Student: How does a binder grip a surface where greasy and aromatic side chains lie among charged ones?

Tutor: It has to cover the nonpolar patches while giving nearby charges suitable partners. Here that surface belongs to an archaeal thioredoxin, and the binder is a helical miniprotein of 77 residues. All the structures and binding effects we discuss are computed, not measured.

Student: So these are the starting sequences.

Target: MRKMKRFSFLKKKDSTALGQKENMEIDWPDHVLTLDGDNFDEFIEKYPLSIVDFWAPWCAPCKIMLPRLRKLSKIYHGKLAFGRLNTTKNEHIAKKYRIASIPNLIFFSYGRKIKSITGVKSVGEIKKVIDKMLRG

Binder: QSLEEDILELMRRIRRAMRELPVTPEERRVFRELLRLAEEQRRKGETNYPAIIAVSRLFYIARKIIRAAEARLAAAQ

Folding the sequences together gives this model.
């Protein structure tokens, strides 16, 4: 008797209702989540749009990005999920996504990498990218 | 790889799953709807981010069904 009711709204004509239902069923984080090997795959798979900040303790420019991501997480609460991953502690994941320089922001949609931004970026620069993804 | 190539890969995975995995009648109905939506998206030819996100959602739904069917197959061993 397992119901497939989530699939009843696959059709695009119900996009507004579909978006509302997905948001109700998603427990959106209210902060930038710390990711590791135990939660990374689940995190990137379950959201329509998520951002992961790849960083390392030796990376001084990476320190600039965390407060910016925290600000963005408040602005985009309920629309994107934000996480960060220590590449030194999670080398397998860093290798999988071929992280060559940090800070590196990777955008995911339902587990698929869709964009990467390297280097320090302002809140405004990141907002422009996010808004383009949300609008088209 | 282009979004069109991603859509074609999605369709191939769905067709393979329907051939090779113990999908339920409801899962088969969903797969047929995913194939219809994938073809519709391919014909639009859009490459913007909303199109990429839409295609990614189709992959996610297909992957969940495939994982469930694979788990049932493994449990039957």
């Amino acid at each position: 008797m397992r119901k497939m009711k989530r699939f009843s709204f696959l059709k695009k004509k119900d996009s507004t209702a579909l978006g509302q239902k997905e948001n109700m069923e998603i427990d959106w984080p209210d902060h930038v989540l710390t990711l590791d090997g135990d939660n990374f795959d689940e995190f990137i798979e379950k959201y329509p749009l998520s951002i992961v900040d790849f960083w390392a303790p030796w990376c001084a420019p990476c320190k600039i990005m965390l407060p910016r991501l925290r600000k963005l997480s408040k602005i985009y609460h309920g629309k994107l999920a934000f996480g960060r991953l220590n590449t030194t502690k999670n080398e397998h994941i860093a290798k999988k996504y071929r992280i060559a320089s940090i800070p590196n922001l990777i955008f995911f949609s339902y587990g698929r990498k869709i964009k990467s931004i390297t280097g320090v970026k302002s809140v405004g620069e990141i907002k422009k990218v996010i808004d383009k993804m949300l609008r088209g | 790889q282009s979004l069109e190539e991603d859509i074609l890969e999605l369709m191939r995975r769905i067709r393979r799953a329907m051939r090779e995995l113990p999908v339920t009648p409801e899962e088969r109905r969903v797969f047929r709807e995913l194939l219809r939506l994938a073809e519709e998206q391919r014909r639009k030819g859009e490459t913007n981010y909303p199109a990429i996100i839409a295609v990614s959602r189709l992959f996610y739904i297909a992957r969940k069904i495939i994982r469930a069917a694979e788990a049932r197959l493994a449990a039957a061993q």

In the first round, how does E40A+F59H affect binding?

Tutor: Predicted binding improves. Binder position 40, on helix 2, has no lasting target contact before or after. On helix 3, His59 lies against the target's Arg112 as phenylalanine did, while the binder's Ser56 loses its hold on that arginine. A polar ring may suit this charged neighbour, but neither edit is isolated. Both enter the current lead.

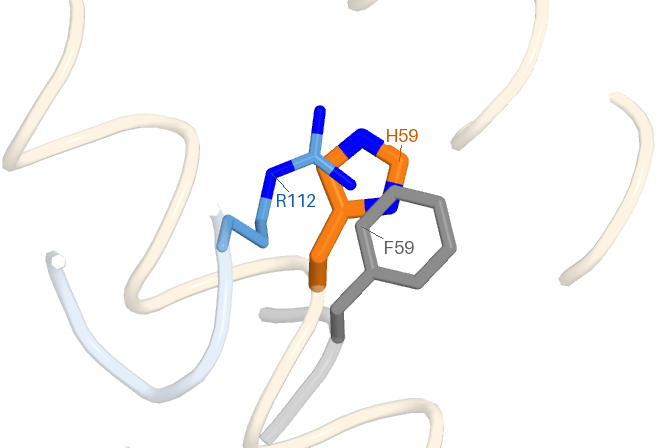
F59H beside the target's Arg112, with the old side chain gray, the new one orange and target residues blue. In every panel, a dashed line is a polar contact in that particular model; the text follows the consensus of the predictions, so the two can differ.

Student: What's the verdict on V30L+Y49R?

Tutor: Very unfavourable, by prediction. In the lead, Val30 on helix 2 touches the target's Phe7 and Leu10, and Tyr49 on helix 3 rests against its Lys132 and Met133. The variant cannot be placed reliably. Arginine near that lysine might be repelled, but either edit could be responsible.

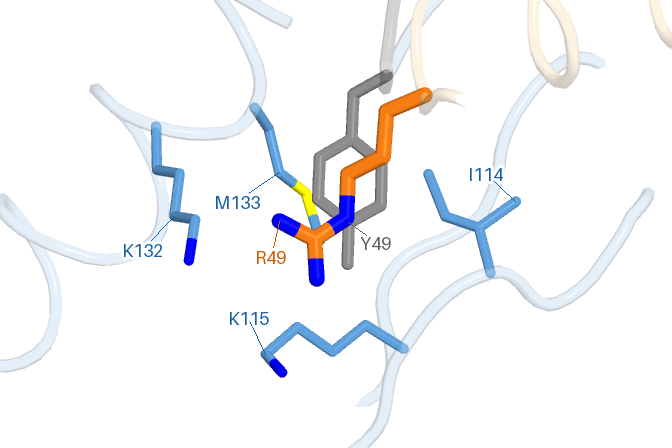
Y49R with the target's Ile114, Lys115, Lys132 and Met133.

Student: Would D6W+S56Q tighten or loosen the grip?

Tutor: Loosen it greatly, the model says. Asp6, on binder helix 1, trades its salt bridge to the target's Arg112 for simple contact through tryptophan. Gln56 reaches that arginine too, but the binder shifts, and its Ile52 and His59 lose their contacts. Added bulk may compensate poorly for a lost charge pair.

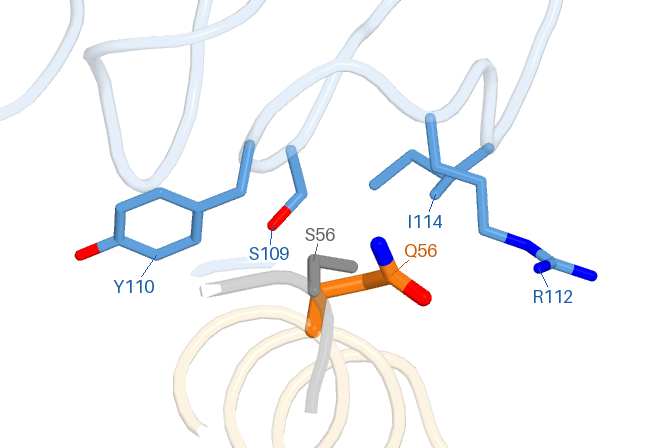
S56Q with the target's Ser109, Tyr110, Arg112 and Ile114.

Student: Does R63P gain or lose affinity relative to the current lead?

Tutor: It loses a great deal of predicted affinity. The binder's Arg63 forms a salt bridge with the target's Glu45 and a hydrogen bond to the backbone of its Tyr110. Proline makes neither and may distort helix 3. The binder repositions, also breaking its Asp6 salt bridge.

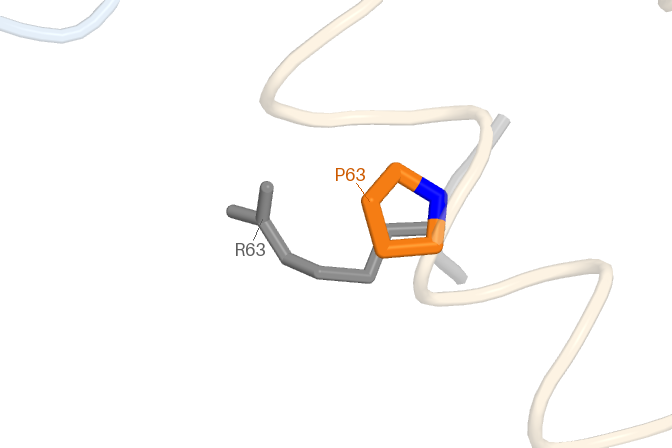
R63P, with the old binder laid onto the new pose and no target residue near enough to draw.

Student: How does binding respond to E26D+H59M?

Tutor: It is predicted to weaken. Shortening Glu26 on binder helix 2 removes its contact with the target's Phe7, and Met59 only grazes the target's Arg112. The binder shifts and sheds further contacts, including those of its Val30 with Phe7 and its Ile53 with the target's Pro48. The two edits' effects can't be separated.

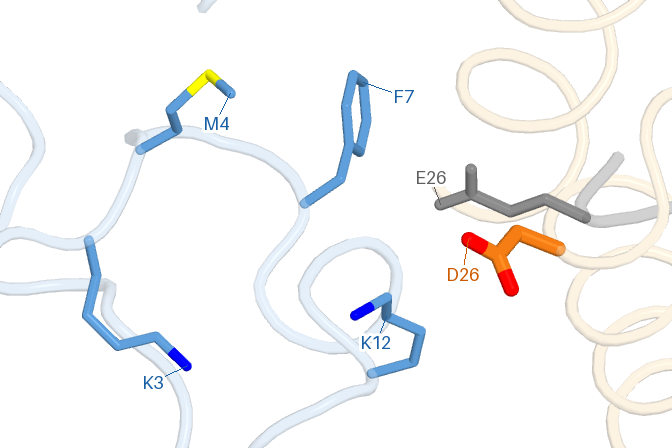
E26D with the target's Lys3, Met4, Phe7 and Lys12.

Student: And the verdict on Y49F+P50A?

Tutor: Much weaker computed binding. The binder's Phe49 still meets the target's Lys132 and Met133 and adds Gly136, which Ala50 touches as proline did. The binder's Ile53 loses Pro48, though. The tyrosine hydroxyl or proline's rigidity might matter, but these contacts hardly explain so large a drop.

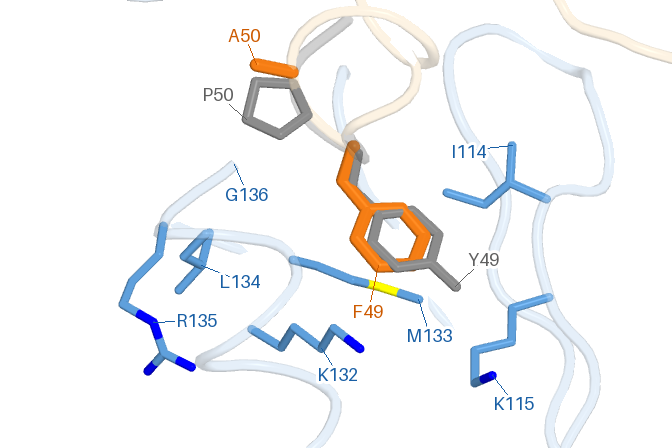
Y49F+P50A with the target's Lys132, Met133, Arg135 and Gly136.

Student: Does I53A tighten or loosen things?

Tutor: It is expected to loosen them severely, and no dependable binding arrangement emerges. Ile53, on binder helix 3, sits against the target's Pro48. Alanine is probably too small to fill that nonpolar space.

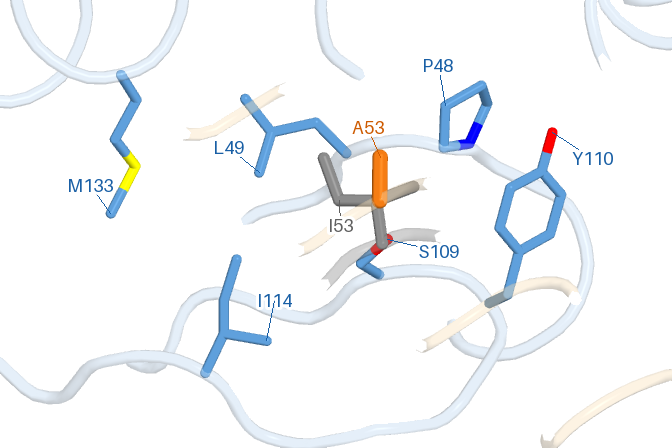
I53A with the target's Pro48, Leu49, Ser109 and Tyr110.

Student: Is affinity gained or lost with I53V+R57Q?

Tutor: Lost, in the prediction. The binder shifts, with Val53 touching the target's Pro48, Leu49 and Tyr110. Its Gln57 keeps Tyr110 but gives up arginine's contact with the target's Phe9 and salt bridge to Glu22. The missing charge is a plausible cause, though valine may contribute.

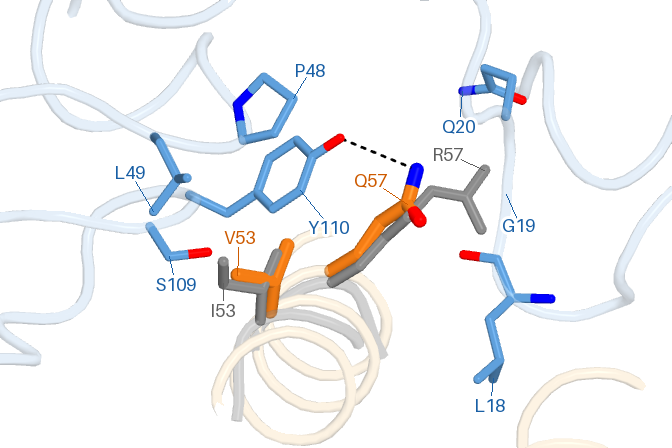
I53V+R57Q with the target's Leu18, Pro48, Leu49 and Tyr110.

Student: What does D6N+I53V do to binding?

Tutor: Predicted binding falls sharply. The binder's Asn6 hydrogen-bonds to the target's Arg112 but cannot form a salt bridge, and its His59 loses that arginine. Val53 meets the target's Leu49 instead of Pro48. Both variants lacking Asp6 fare badly, which hints that its charge matters, although each carries another edit.

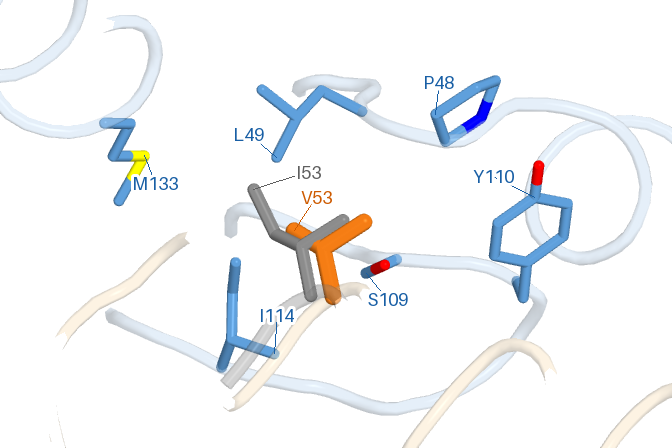
I53V with the target's Pro48, Leu49, Ser109 and Tyr110.

Student: What's the verdict on S56N?

Tutor: Favourable: modelled binding improves. The binder's Ser56 touches the target's Ser109 and Tyr110. Asparagine keeps both and hydrogen-bonds to Ser109 and Arg112. The target's Ile114 also changes partner, from the binder's Ile52 to its Tyr49. The short amide seems well placed to bridge these polar groups, whereas the longer glutamine, tried alongside D6W, showed no such bonds. S56N joins the current lead.

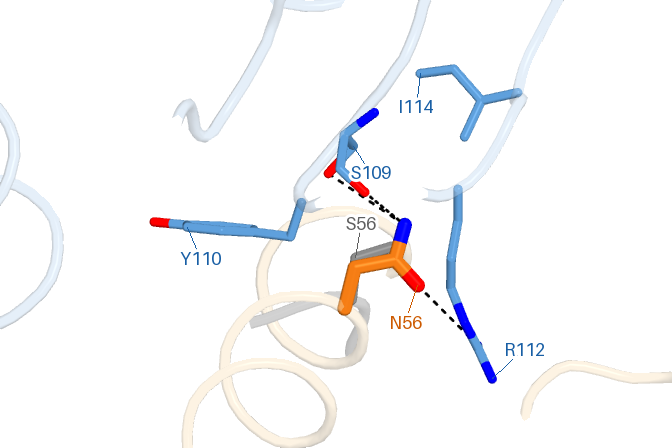
S56N with the target's Ser109, Tyr110, Arg112 and Ile114.

Student: Would I53L tighten or loosen the grip?

Tutor: Loosen it, by prediction. The binder's Leu53 touches the target's Leu49 and Ser109 rather than Pro48, and its Tyr49 loses Ile114. Leucine is the same size as isoleucine but branches differently, so shape appears to count as well as greasiness.

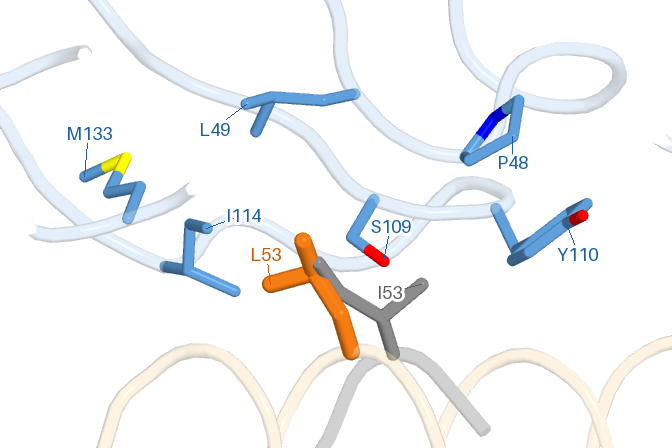
I53L with the target's Pro48, Leu49, Ser109 and Ile114.

Student: Does L37R+H59F gain or lose affinity?

Tutor: It loses predicted affinity. On binder helix 2, Arg37 reaches the target's Leu18, where leucine had no lasting contact. In the current lead His59 hydrogen-bonds to the target's Arg112, and phenylalanine keeps the contact without that bond. This fits a preference for histidine, but a charge beside Leu18 could also cost something.

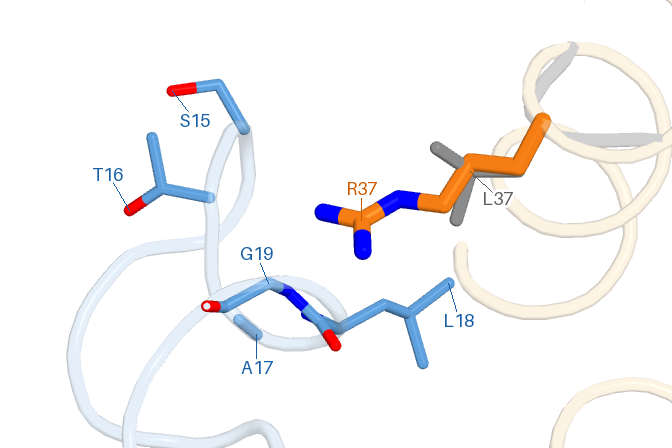
L37R near the target's Thr16, Ala17 and Leu18, with the old binder laid onto the new pose.

Student: How is binding affected by R57D?

Tutor: It drops steeply in the model. The binder's Arg57 lies along the target's Phe9 and Tyr110 and pairs with its Glu22. Aspartate retains only Tyr110, and the binder shifts. Reversing the charge probably turns attraction into repulsion, consistent with the milder loss in the variant carrying neutral glutamine.

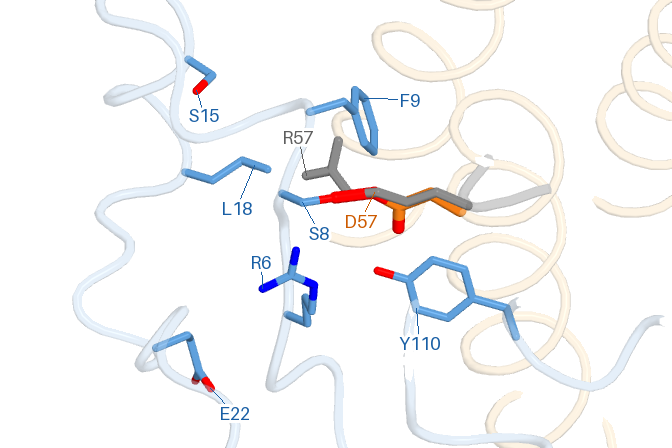
R57D with the target's Phe9, Leu18, Glu22 and Tyr110.

Student: What about L37E+P50A?

Tutor: Neutral, with predicted binding about unchanged. The binder's Glu37, like leucine, makes no lasting contact. Its Pro50 rests against the target's Arg135 and Gly136, whereas alanine just brushes Gly136, which the binder's Tyr49 now reaches. Proline looks dispensable here. That casts suspicion on Y49F in the earlier pair, though the lead has since changed.

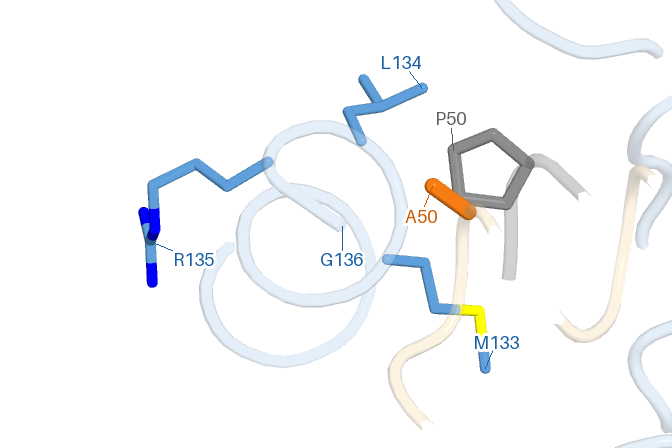
P50A with the target's Met133, Leu134, Arg135 and Gly136.

Student: Would P50A+Y60Q tighten or loosen the grip?

Tutor: Neither, the model suggests. Ala50 again makes little contact. The binder's Tyr60 lies against the target's Glu45 and Tyr110, while glutamine keeps Tyr110 and hydrogen-bonds to the backbone of Glu45. That bond, with extra contacts from the binder's Tyr49 and Ile53, may offset the lost ring.

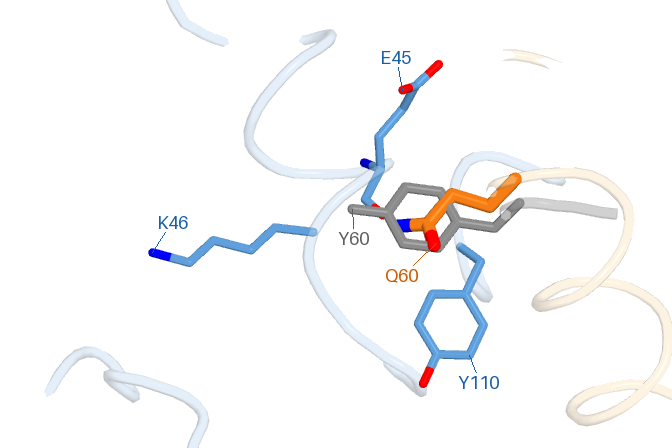
Y60Q with the target's Glu45, Lys46 and Tyr110.

Student: Does E26R gain or lose affinity?

Tutor: No clear gain or loss is predicted. The binder's Arg26 gives up glutamate's contact with the target's Phe7 and only skims its Lys12. Tolerating a charge reversal suggests that this position contributes little.

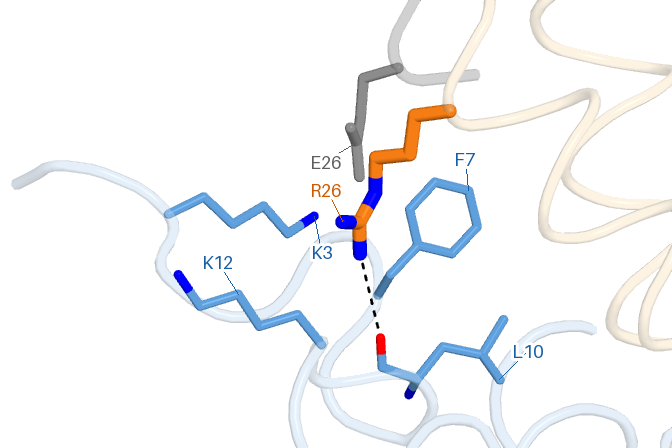
E26R with the target's Lys3, Phe7, Leu10 and Lys12.

Student: How does K64R affect binding?

Tutor: Computed binding stays about level. Lys64, on binder helix 3, has no lasting contact. Arginine reaches the target's Phe9, but the binder's Arg57 loses it, so one contact may simply replace another.

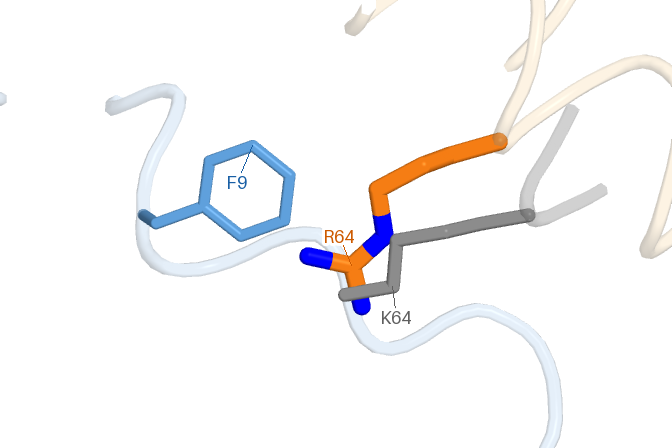
K64R beside the target's Phe9.

Student: Which design comes out best overall?

Tutor: The one carrying E40A+F59H+S56N. It is predicted to bind far better than the starting design, and its interface is modelled with confidence.

Its sequence is: QSLEEDILELMRRIRRAMRELPVTPEERRVFRELLRLAEAQRRKGETNYPAIIAVNRLHYIARKIIRAAEARLAAAQ

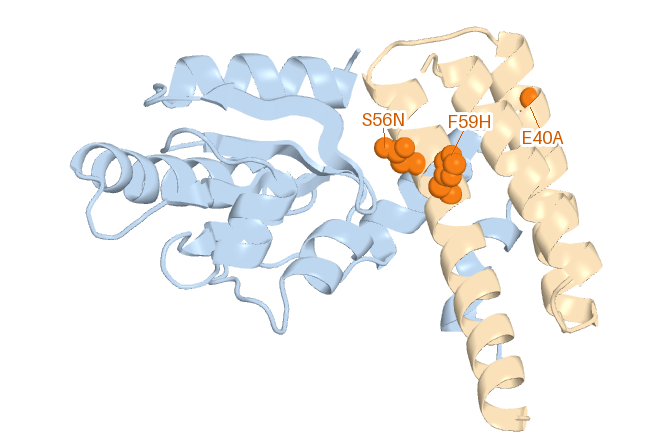
The whole final complex, with the target pale blue, the binder pale orange and side chains that differ from the start as orange spheres.

Student: So what does this target want from a binder?

Tutor: The predictions favor an interface carried mainly by helix 3. Around the target's Arg112, they favor a short amide at binder position 56 and, less certainly, histidine at 59 and a negative charge at 6. The target's acids suit arginines, with binder Arg57 pairing with Glu22 and Arg63 with Glu45. Binder Arg67 also pairs with Glu45, though it is never varied.

For nonpolar contact, they favor isoleucine at binder position 53 against the target's Pro48, and probably tyrosine at 49 against its Ile114 and Met133. Binder positions 26, 37, 50, 60 and 64 tolerate some substitution, without predicted gain. They argue against shrinking or reshaping Ile53, an acid at 57 and proline at 63, and against trading a salt bridge for mere contact.